Single edits to a minibinder against the methyltransferase RsmD

The surface covered by the binder ran from a set of strands onto a neighbouring helix, with aliphatic side chains and tyrosines lying among several lysines. It belonged to RsmD, the 16S rRNA (guanine(966)-N(2))-methyltransferase of Bacteriovoracales. All structures and changes in binding described here were predicted by computation, and none was measured.

The target sequence: MAINILGGHAKGHALFVPPESITRPTSVMLRRKFFDAHQDLTNCLFVDLFAGSGAMGFEALSRGAKKVVLVDDHPKVLNVLKKNKIEISKKVDTEDLSIIKQKAQAYLKTSISYLESTSDEYDESFIFIDPPYELKDVYLECLKLLKESSFSGEIWIESDRQKGILEADLKKHSLTFSKVYKQGTSYIAKIAL

The starting binder, of 63 residues: MSIFEASLAFLEWRDENGLDDLIESGNKEAYLAKGKAFYKEKFGDQFSDEEIEKRVEAEYDDQ

Structure prediction before any mutation:
């Protein structure tokens, strides 16, 4: 299975995907809905804490993101990300795309002070959180680390209303949605506080 | 280079040079030595030796 870049400088480029047993592909329609609202990411930072194939981050790169950070800890996923970075470099400059081998929570704990400083460097910073849907505690841990920080950019999650975390679950921790894109049972939501 | 970009460069270098294996085996001394050498070579004019040491140690301890 392949995932195609929807817009920007690498529009139509096909990405390799990790085995489905390891990662679940993001809905093409959800990715389109998000990026229709974020068509030009010039001077922005985009961080994907559970990168998978890198579809969200490579899309952001194609739309002009100044810096893209793809975080994942699975060796097979990292190999796919590196292969995709090589192949897309034929169409866009990838010098400003970093692939980080680390668990998302460890990356946040060690890098939160640096992420806080990005408001001085980028017009906007995006942190995207899309772990396996059943790992609700992983969503909550990442969001709590960010809420307890001075990070001032946009925090977005992808999840599922049947298998994943709900806004009601987040409200128990004083977190809520300020924006939601829906497709079937899946959604991408911007987190307020 | 910003401190954010320096942090990304270190993490990429760490993966490429097998420092994860040192964390897994508990070889903190070797990790610190390699990390300090990387930061000194790459960013020695931007950070003091004390800052480098504290930073590499924190990154080891937070695994």
């Amino acid at each position: 299975m392949a995932i195609n870049i929807l817009g920007g400088h690498a529009k139509g480029h096909a990405l390799f995907v990790p085995p489905e047993s390891i990662t679940r592909p993001t809905s093409v329609m959800l990715r389109r809905k998000f990026f229709d609202a974020h068509q030009d990411l010039t001077n922005c930072l985009f961080v994907d804490l559970f990168a998978g194939s890198g579809a969200m981050g490579f899309e952001a790169l194609s739309r002009g993101a100044k810096k893209v950070v793809l975080v994942d800890d699975h060796p097979k996923v990292l190999n796919v990300l590196k292969k995709n970075k090589i192949e897309i470099s034929k169409k866009v400059d990838t010098e400003d795309l970093s692939i980080i081998k680390q668990k998302a929570q460890a990356y946040l704990k060690t890098s939160i002070s640096y992420l806080e400083s990005t408001s001085d460097e980028y017009d906007e910073s995006f942190i995207f959180i899309d772990p396996p849907y059943e790992l609700k505690d992983v969503y909550l841990e990442c969001l709590k680390l960010l809420k307890e920080s001075s990070f001032s950019g946009e925090i977005w999650i992808e999840s599922d209303r049947q298998k994943g975390i709900l806004e009601a679950d987040l409200k128990k921790h004083s977190l809520t949605f300020s924006k939601v894109y829906k497709q079937g049972t899946s959604y991408i939501a911007k987190i307020a506080l | 280079m910003s401190i954010f970009e320096a942090s990304l460069a270190f993490l990429e270098w760490r993966d490429e040079n097998g420092l994860d294996d040192l964390i897994e085996s508990g070889n903190k001394e070797a990790y610190l030595a390699k990390g300090k050498a990387f930061y000194k070579e790459k960013f020695g004019d931007q950070f003091s030796d004390e800052e480098i040491e504290k930073r590499v140690e924190a990154e080891y301890d937070d695994q």

The binder's first helix supplied most of the interface, laying Ile3, Phe4, Ser7, Leu8, Leu11, Glu12 and Asp15 against the target. Asp20 reached in from the second helix, and Arg55 and Asp62 from the fourth. Each step made one edit to the parent, meaning the best design up to that point, and was ranked against it.

The first step, p.Arg14Leu, ranked far worse than the parent. Arg14, in the first helix, had only grazed the target's Lys101 and Gln102, yet the leucine variant could not be placed on the target with confidence. Such light contacts did not explain so large a loss. The arginine may have mattered to the binder's own structure.

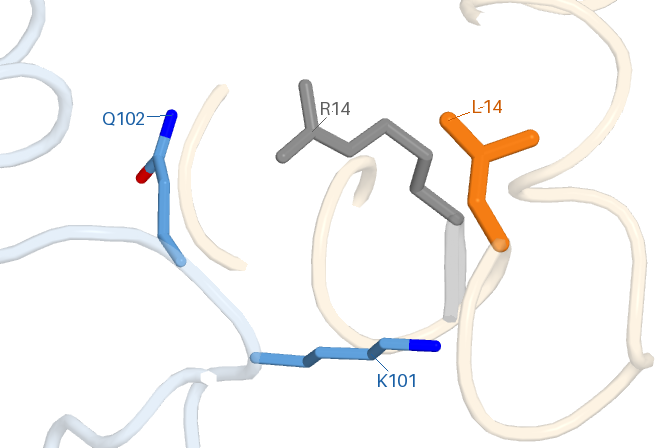
The p.Arg14Leu variant is laid onto the parent's pose near target Lys101 and Gln102, with the old side chain gray, the new one orange and target residues blue. Throughout, dashed lines are the polar contacts of just the one model drawn; only those that persist from model to model count as bonds in the text.

The edit p.Glu12Lys was expected to hurt binding severely. Glu12 of the first helix had rested against Ser98 in a target strand, and with lysine there the model found no reliable arrangement of the complex. Because this part of the target carried several lysines, reversing the charge probably replaced attraction with repulsion.

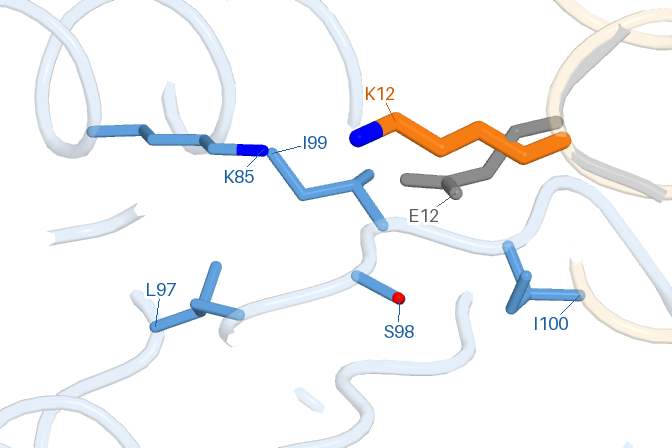
The p.Glu12Lys variant is overlaid on the parent's pose beside target Lys85, Leu97, Ser98, Ile99 and Ile100.

With p.Arg55Phe, the design ranked far better and became the parent. Arg55, in the fourth helix, had both lain against the target's Tyr114 and hydrogen-bonded to it. Phenylalanine gave up the bond but kept the packing, while the binder's Asp62 gained a hydrogen bond to target Thr110. A rigid aromatic ring plausibly suited the tyrosine better than a flexible, charged side chain, which is costly to immobilize and to shield from water.

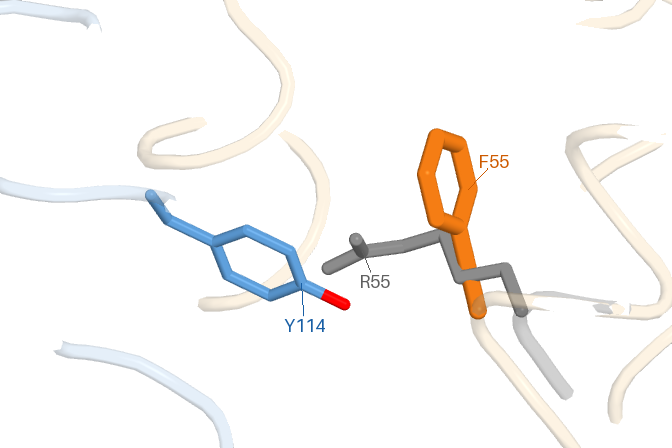
The edit p.Arg55Phe is shown with target Tyr114.

The next step, p.Asp20Asn, ranked far below this new parent. Asp20 had formed a salt bridge from the second helix to the target's Lys101, whereas asparagine scarcely met that lysine. Elsewhere, binder Ser2 gained a hydrogen bond to target Glu121 and binder Phe4 reached target Tyr122, but binder Asp62 lost its bond to target Thr110. Since asparagine is close to aspartate in size and shape, the missing charge was the likeliest cause.

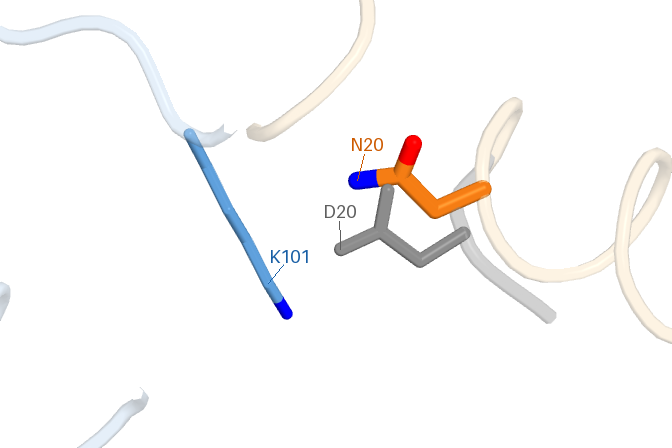
The edit p.Asp20Asn is shown with target Lys101.

For p.Leu8Tyr, the ranking was much worse. Leu8 had sat in the middle of the first helix's binding face, against Lys67, Val69, Ser98 and Ile100 of the target's strands. The tyrosine variant had no dependable binding position. A space that fitted leucine may have had no room for a longer, rigid ring tipped with a polar hydroxyl.

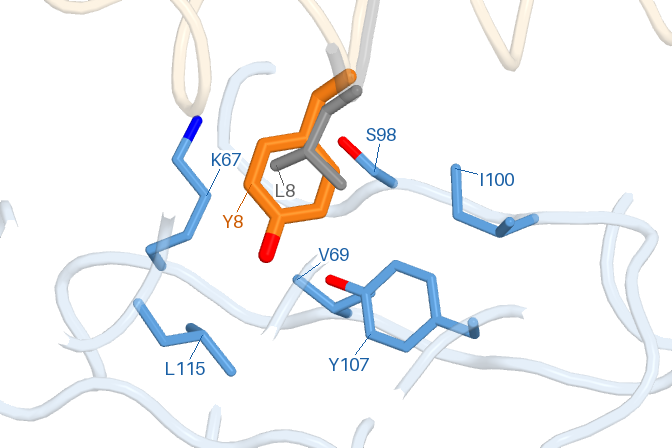
The p.Leu8Tyr variant is laid onto the parent's pose among target Lys67, Val69, Ser98, Ile100, Tyr107 and Leu115.

The edit p.Glu12Asp ranked far worse. In the parent, Glu12 had packed against the target's Ser98 and hydrogen-bonded to the backbone of target Ile99; with aspartate, the binder's placement became uncertain. Aspartate keeps the charge but is one methylene shorter. Taken with the lysine variant, this suggested that the position needed both a hydrogen-bond acceptor and enough length to bring it to the strand.

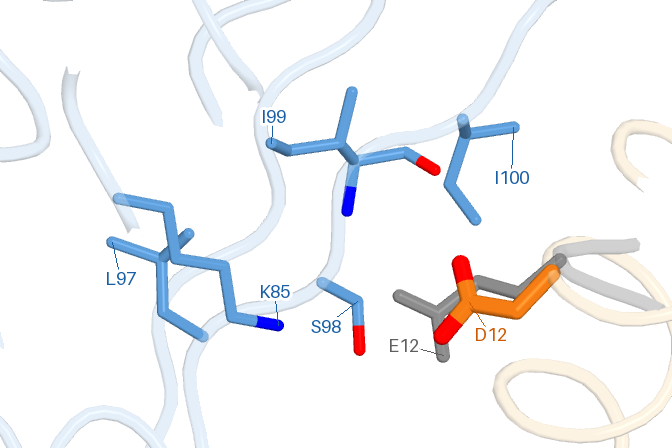
The p.Glu12Asp variant is superimposed on the parent's pose with target Lys85 and Leu97 through Ile100.

Making p.Leu11Val was expected to hurt greatly. Leu11, about a turn along the helix from Leu8, had lain against the target's Ile100 and Tyr107, and no trustworthy complex emerged with valine. Although still nonpolar, valine is shorter and branches next to the backbone, so it may have fallen short of those partners while also making the helix less stable.

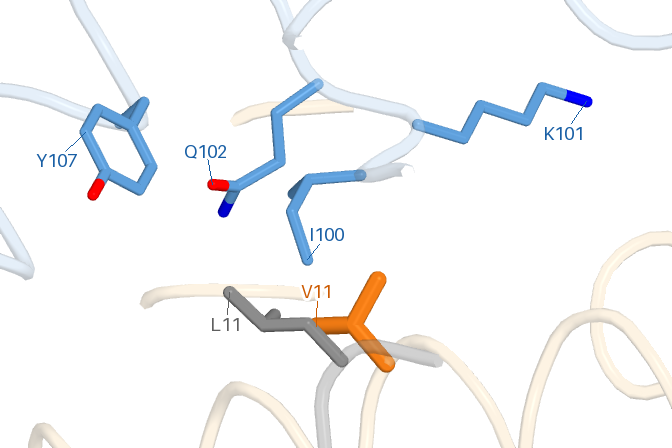
The edit p.Leu11Val is shown with target Ile100, Lys101, Gln102 and Tyr107.

The design carrying p.Asp62Glu ranked worse. Asp62, at the end of the fourth helix, had touched the target's Lys109 and hydrogen-bonded to its Thr110. Glutamate lay against both but made no such bond, and binder Arg14 gained one to the backbone of target Lys101. The longer side chain may have carried the carboxylate out of a favorable position.

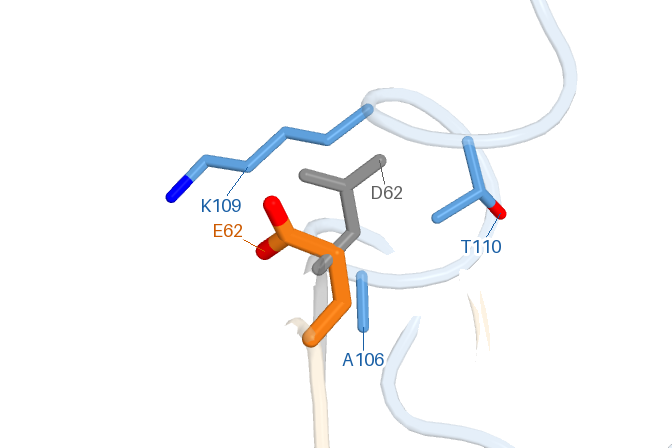
The edit p.Asp62Glu appears beside target Ala106, Lys109 and Thr110.

After p.Glu5Asp, the ranking was essentially unchanged, and the parent was retained. Glu5, early in the first helix, had sat near the like charge of the target's Glu121. Aspartate added a salt bridge to target Lys67 but remained close to Glu121. Salt bridges at an interface's edge compete with water and often contribute little, which may have been the case here.

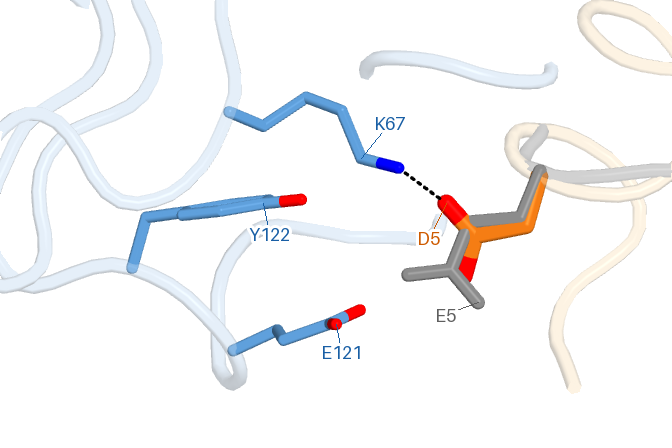
The edit p.Glu5Asp is shown with target Lys67, Glu121 and Tyr122.

The step to p.Asp15Arg ranked far worse. Asp15, late in the first helix, had made a salt bridge with the target's Lys82 and leaned on its Lys101. The arginine variant could not be positioned reliably. A positive side chain between those lysines would be expected both to remove the attraction and to introduce repulsion.

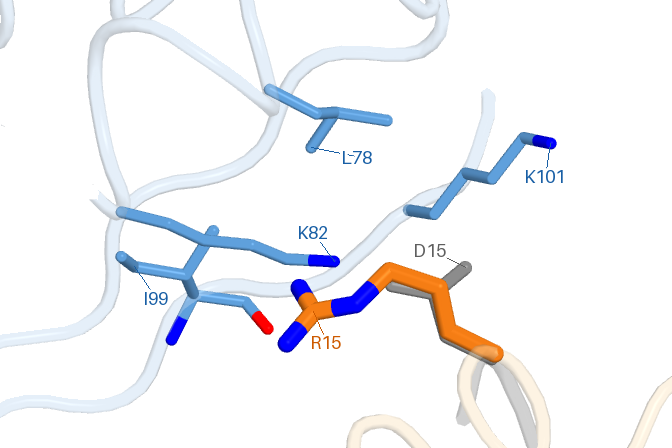
The p.Asp15Arg variant is laid onto the parent's pose near target Leu78, Lys82, Ile99 and Lys101.

The edit p.Leu8Lys was expected to hurt by a wide margin. Where leucine had fitted against the target's Lys67, Val69, Ser98 and Ile100, lysine left the complex without a convincing model. It would presumably have buried a charge against nonpolar side chains, close to a target lysine. Both replacements at this position therefore pointed to a need for a medium-sized hydrophobic residue.

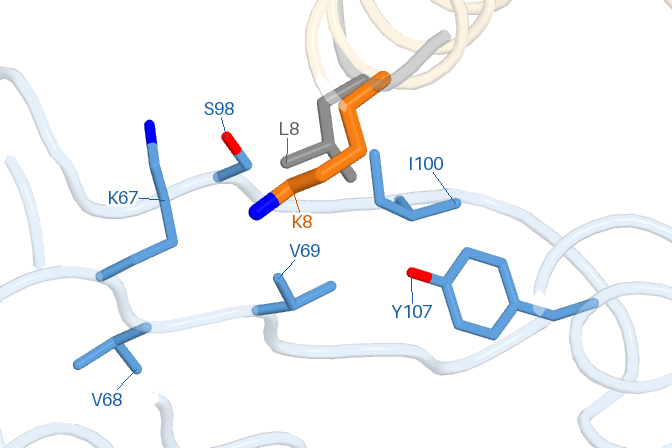
The p.Leu8Lys variant is overlaid on the parent's pose among target Lys67, Val68, Val69, Ser98, Ile100 and Tyr107.

With p.Asp15Trp, the design ranked worse than the parent. The salt bridge to target Lys82 disappeared, and the indole ring instead spread over the target's Leu78, Lys82, Ile99 and Lys101. Binder Glu12 gained a hydrogen bond to target Ser98, while binder Asp62 lost its bond to target Thr110. Broader packing apparently did not repay the lost charge. The order at this position, negative ahead of neutral ahead of positive, was consistent with a site flanked by lysines.

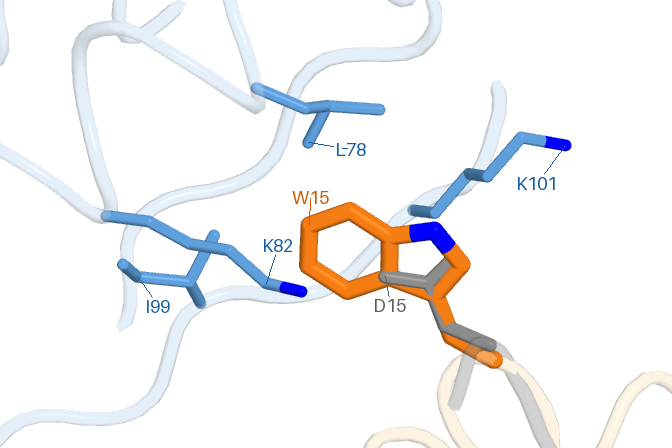
The edit p.Asp15Trp is shown with target Leu78, Lys82, Ile99 and Lys101.

A far worse ranking followed p.Phe4Lys. Near the start of the first helix, Phe4 had nestled among the target's Leu45, Tyr114, Leu115 and Thr118. No binding mode was predicted with confidence for the lysine variant. This largely nonpolar patch probably offered little to compensate a charged amine for leaving water, and a slender chain could hardly have covered it as the ring had.

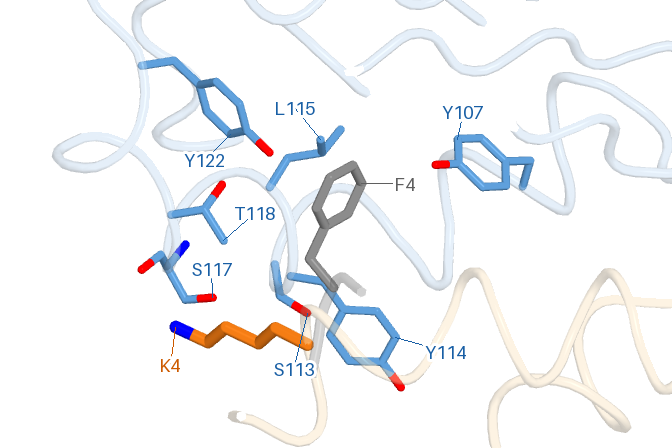
The p.Phe4Lys variant is laid onto the parent's pose with target residues including Tyr114, Leu115, Thr118 and Tyr122.

The edit p.Gln63Asn was expected to help, and it was carried forward alongside p.Arg55Phe. Gln63, the binder's C-terminal residue, had only brushed the target's Gln102 and Ala106, and asparagine made no persistent contact. Instead, binder Asp61 hydrogen-bonded to Gln102 and packed against Ala106. Meanwhile, binder Glu59 lost its packing against target Thr110, and binder Asp62 let go of target Lys109 and Thr110. The end of the chain seemed to have resettled, although this mixture of gains and losses did not clearly explain the improvement.

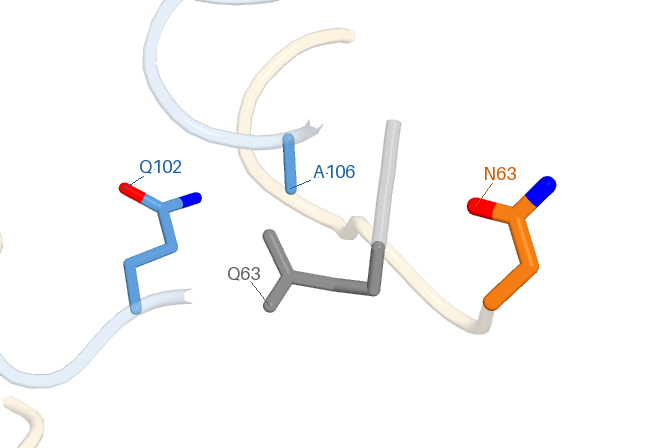
The edit p.Gln63Asn appears beside target Gln102 and Ala106.

On this parent, p.Asp62Ile ranked far worse. Asp62 had by now no lasting contact with the target, whereas isoleucine lay against target Ala106, Lys109 and Thr110, and binder Asp61 lost its own contact with Ala106. More contact at the edited residue thus did not mean better predicted binding. As with glutamate earlier, replacing the short, polar aspartate may have disturbed the way the end of the helix sat.

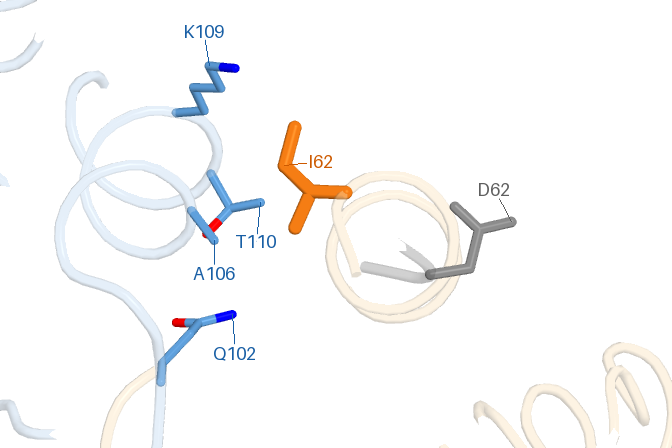
The edit p.Asp62Ile is shown with the parent laid onto the new pose, near target Gln102, Ala106, Lys109 and Thr110.

The design with p.Glu59Ser ranked better and took over as the parent. Glu59, in the fourth helix, had hydrogen-bonded to the target's Tyr114, while serine made only glancing contact with target Thr110. At the binder's other end, Ser2 gained a hydrogen bond to target Glu121, Glu5 gained one to target Tyr122, and Phe4 exchanged contact with target Lys67 for Tyr122. Binder Asp61 lost its hold on target Gln102 and Ala106. The smaller side chain may have let the binder settle in a way that favored its first helix.

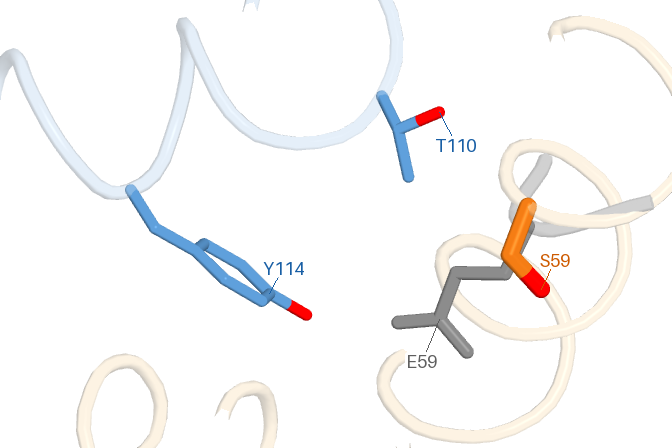
The edit p.Glu59Ser is shown with target Thr110 and Tyr114.

The edit p.Leu11His was expected to hurt badly and was not kept. Leucine had still been resting against the target's Ile100 and Tyr107, and the histidine variant had no well-defined place on the target. A flat, polar imidazole was probably a poor match for that nonpolar surface. Together with valine, it suggested that both the reach and the hydrophobicity of leucine mattered.

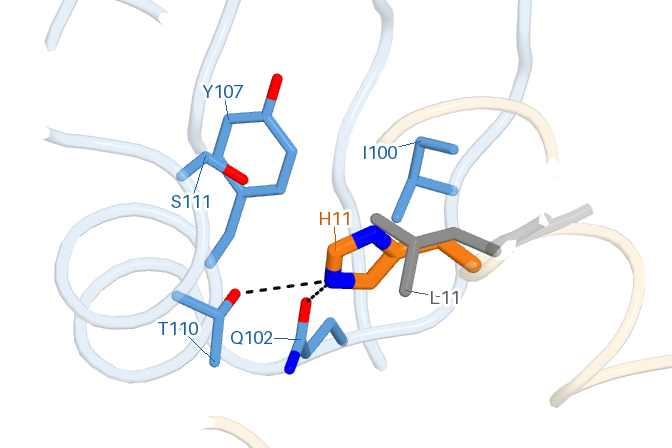
The edit p.Leu11His is shown with target Ile100, Gln102, Tyr107, Thr110 and Ser111.

The best design overall combined p.Arg55Phe, p.Glu59Ser and p.Gln63Asn. It ranked far better than the starting binder, and its interface was predicted with confidence.

The final sequence: MSIFEASLAFLEWRDENGLDDLIESGNKEAYLAKGKAFYKEKFGDQFSDEEIEKFVEASYDDN

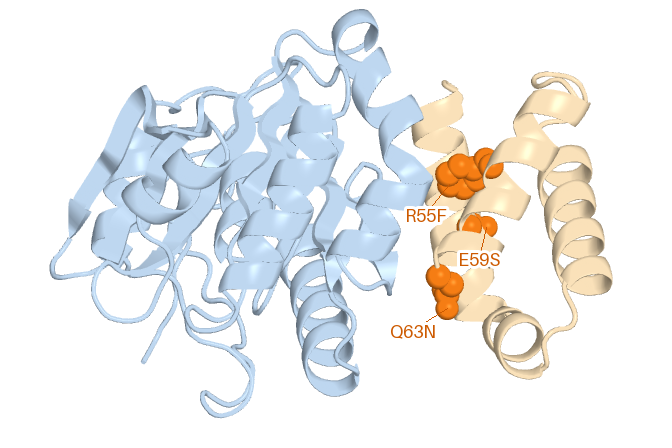
The whole final complex is shown with the target pale blue, the binder pale orange and the side chains that differ from the start as orange spheres.

Against this target, the predictions favored a first helix with a closely fitted hydrophobic face: Phe4 against target Leu45, Tyr114 and Leu115, Leu8 against target Val69 and Ile100, and Leu11 against target Ile100 and Tyr107. Beside that face they favored acidic binder residues, with Glu12 long enough to reach the backbone of target Ile99, Asp15 paired with target Lys82, and Asp20 with target Lys101. Toward the binder's C terminus, they preferred an aromatic ring at position 55 against target Tyr114, and short polar side chains at 59, 62 and 63. Position 5 accepted either acid.

The changes to avoid, on the same computed evidence, were charged, polar or ill-sized replacements on the hydrophobic face, loss or reversal of the negative charges at binder positions 12, 15 and 20, and shortening of Glu12. Arg14 and Asp62 were also best left in place, since hydrophobic replacements ranked far worse even where the original residue had made little contact with the target.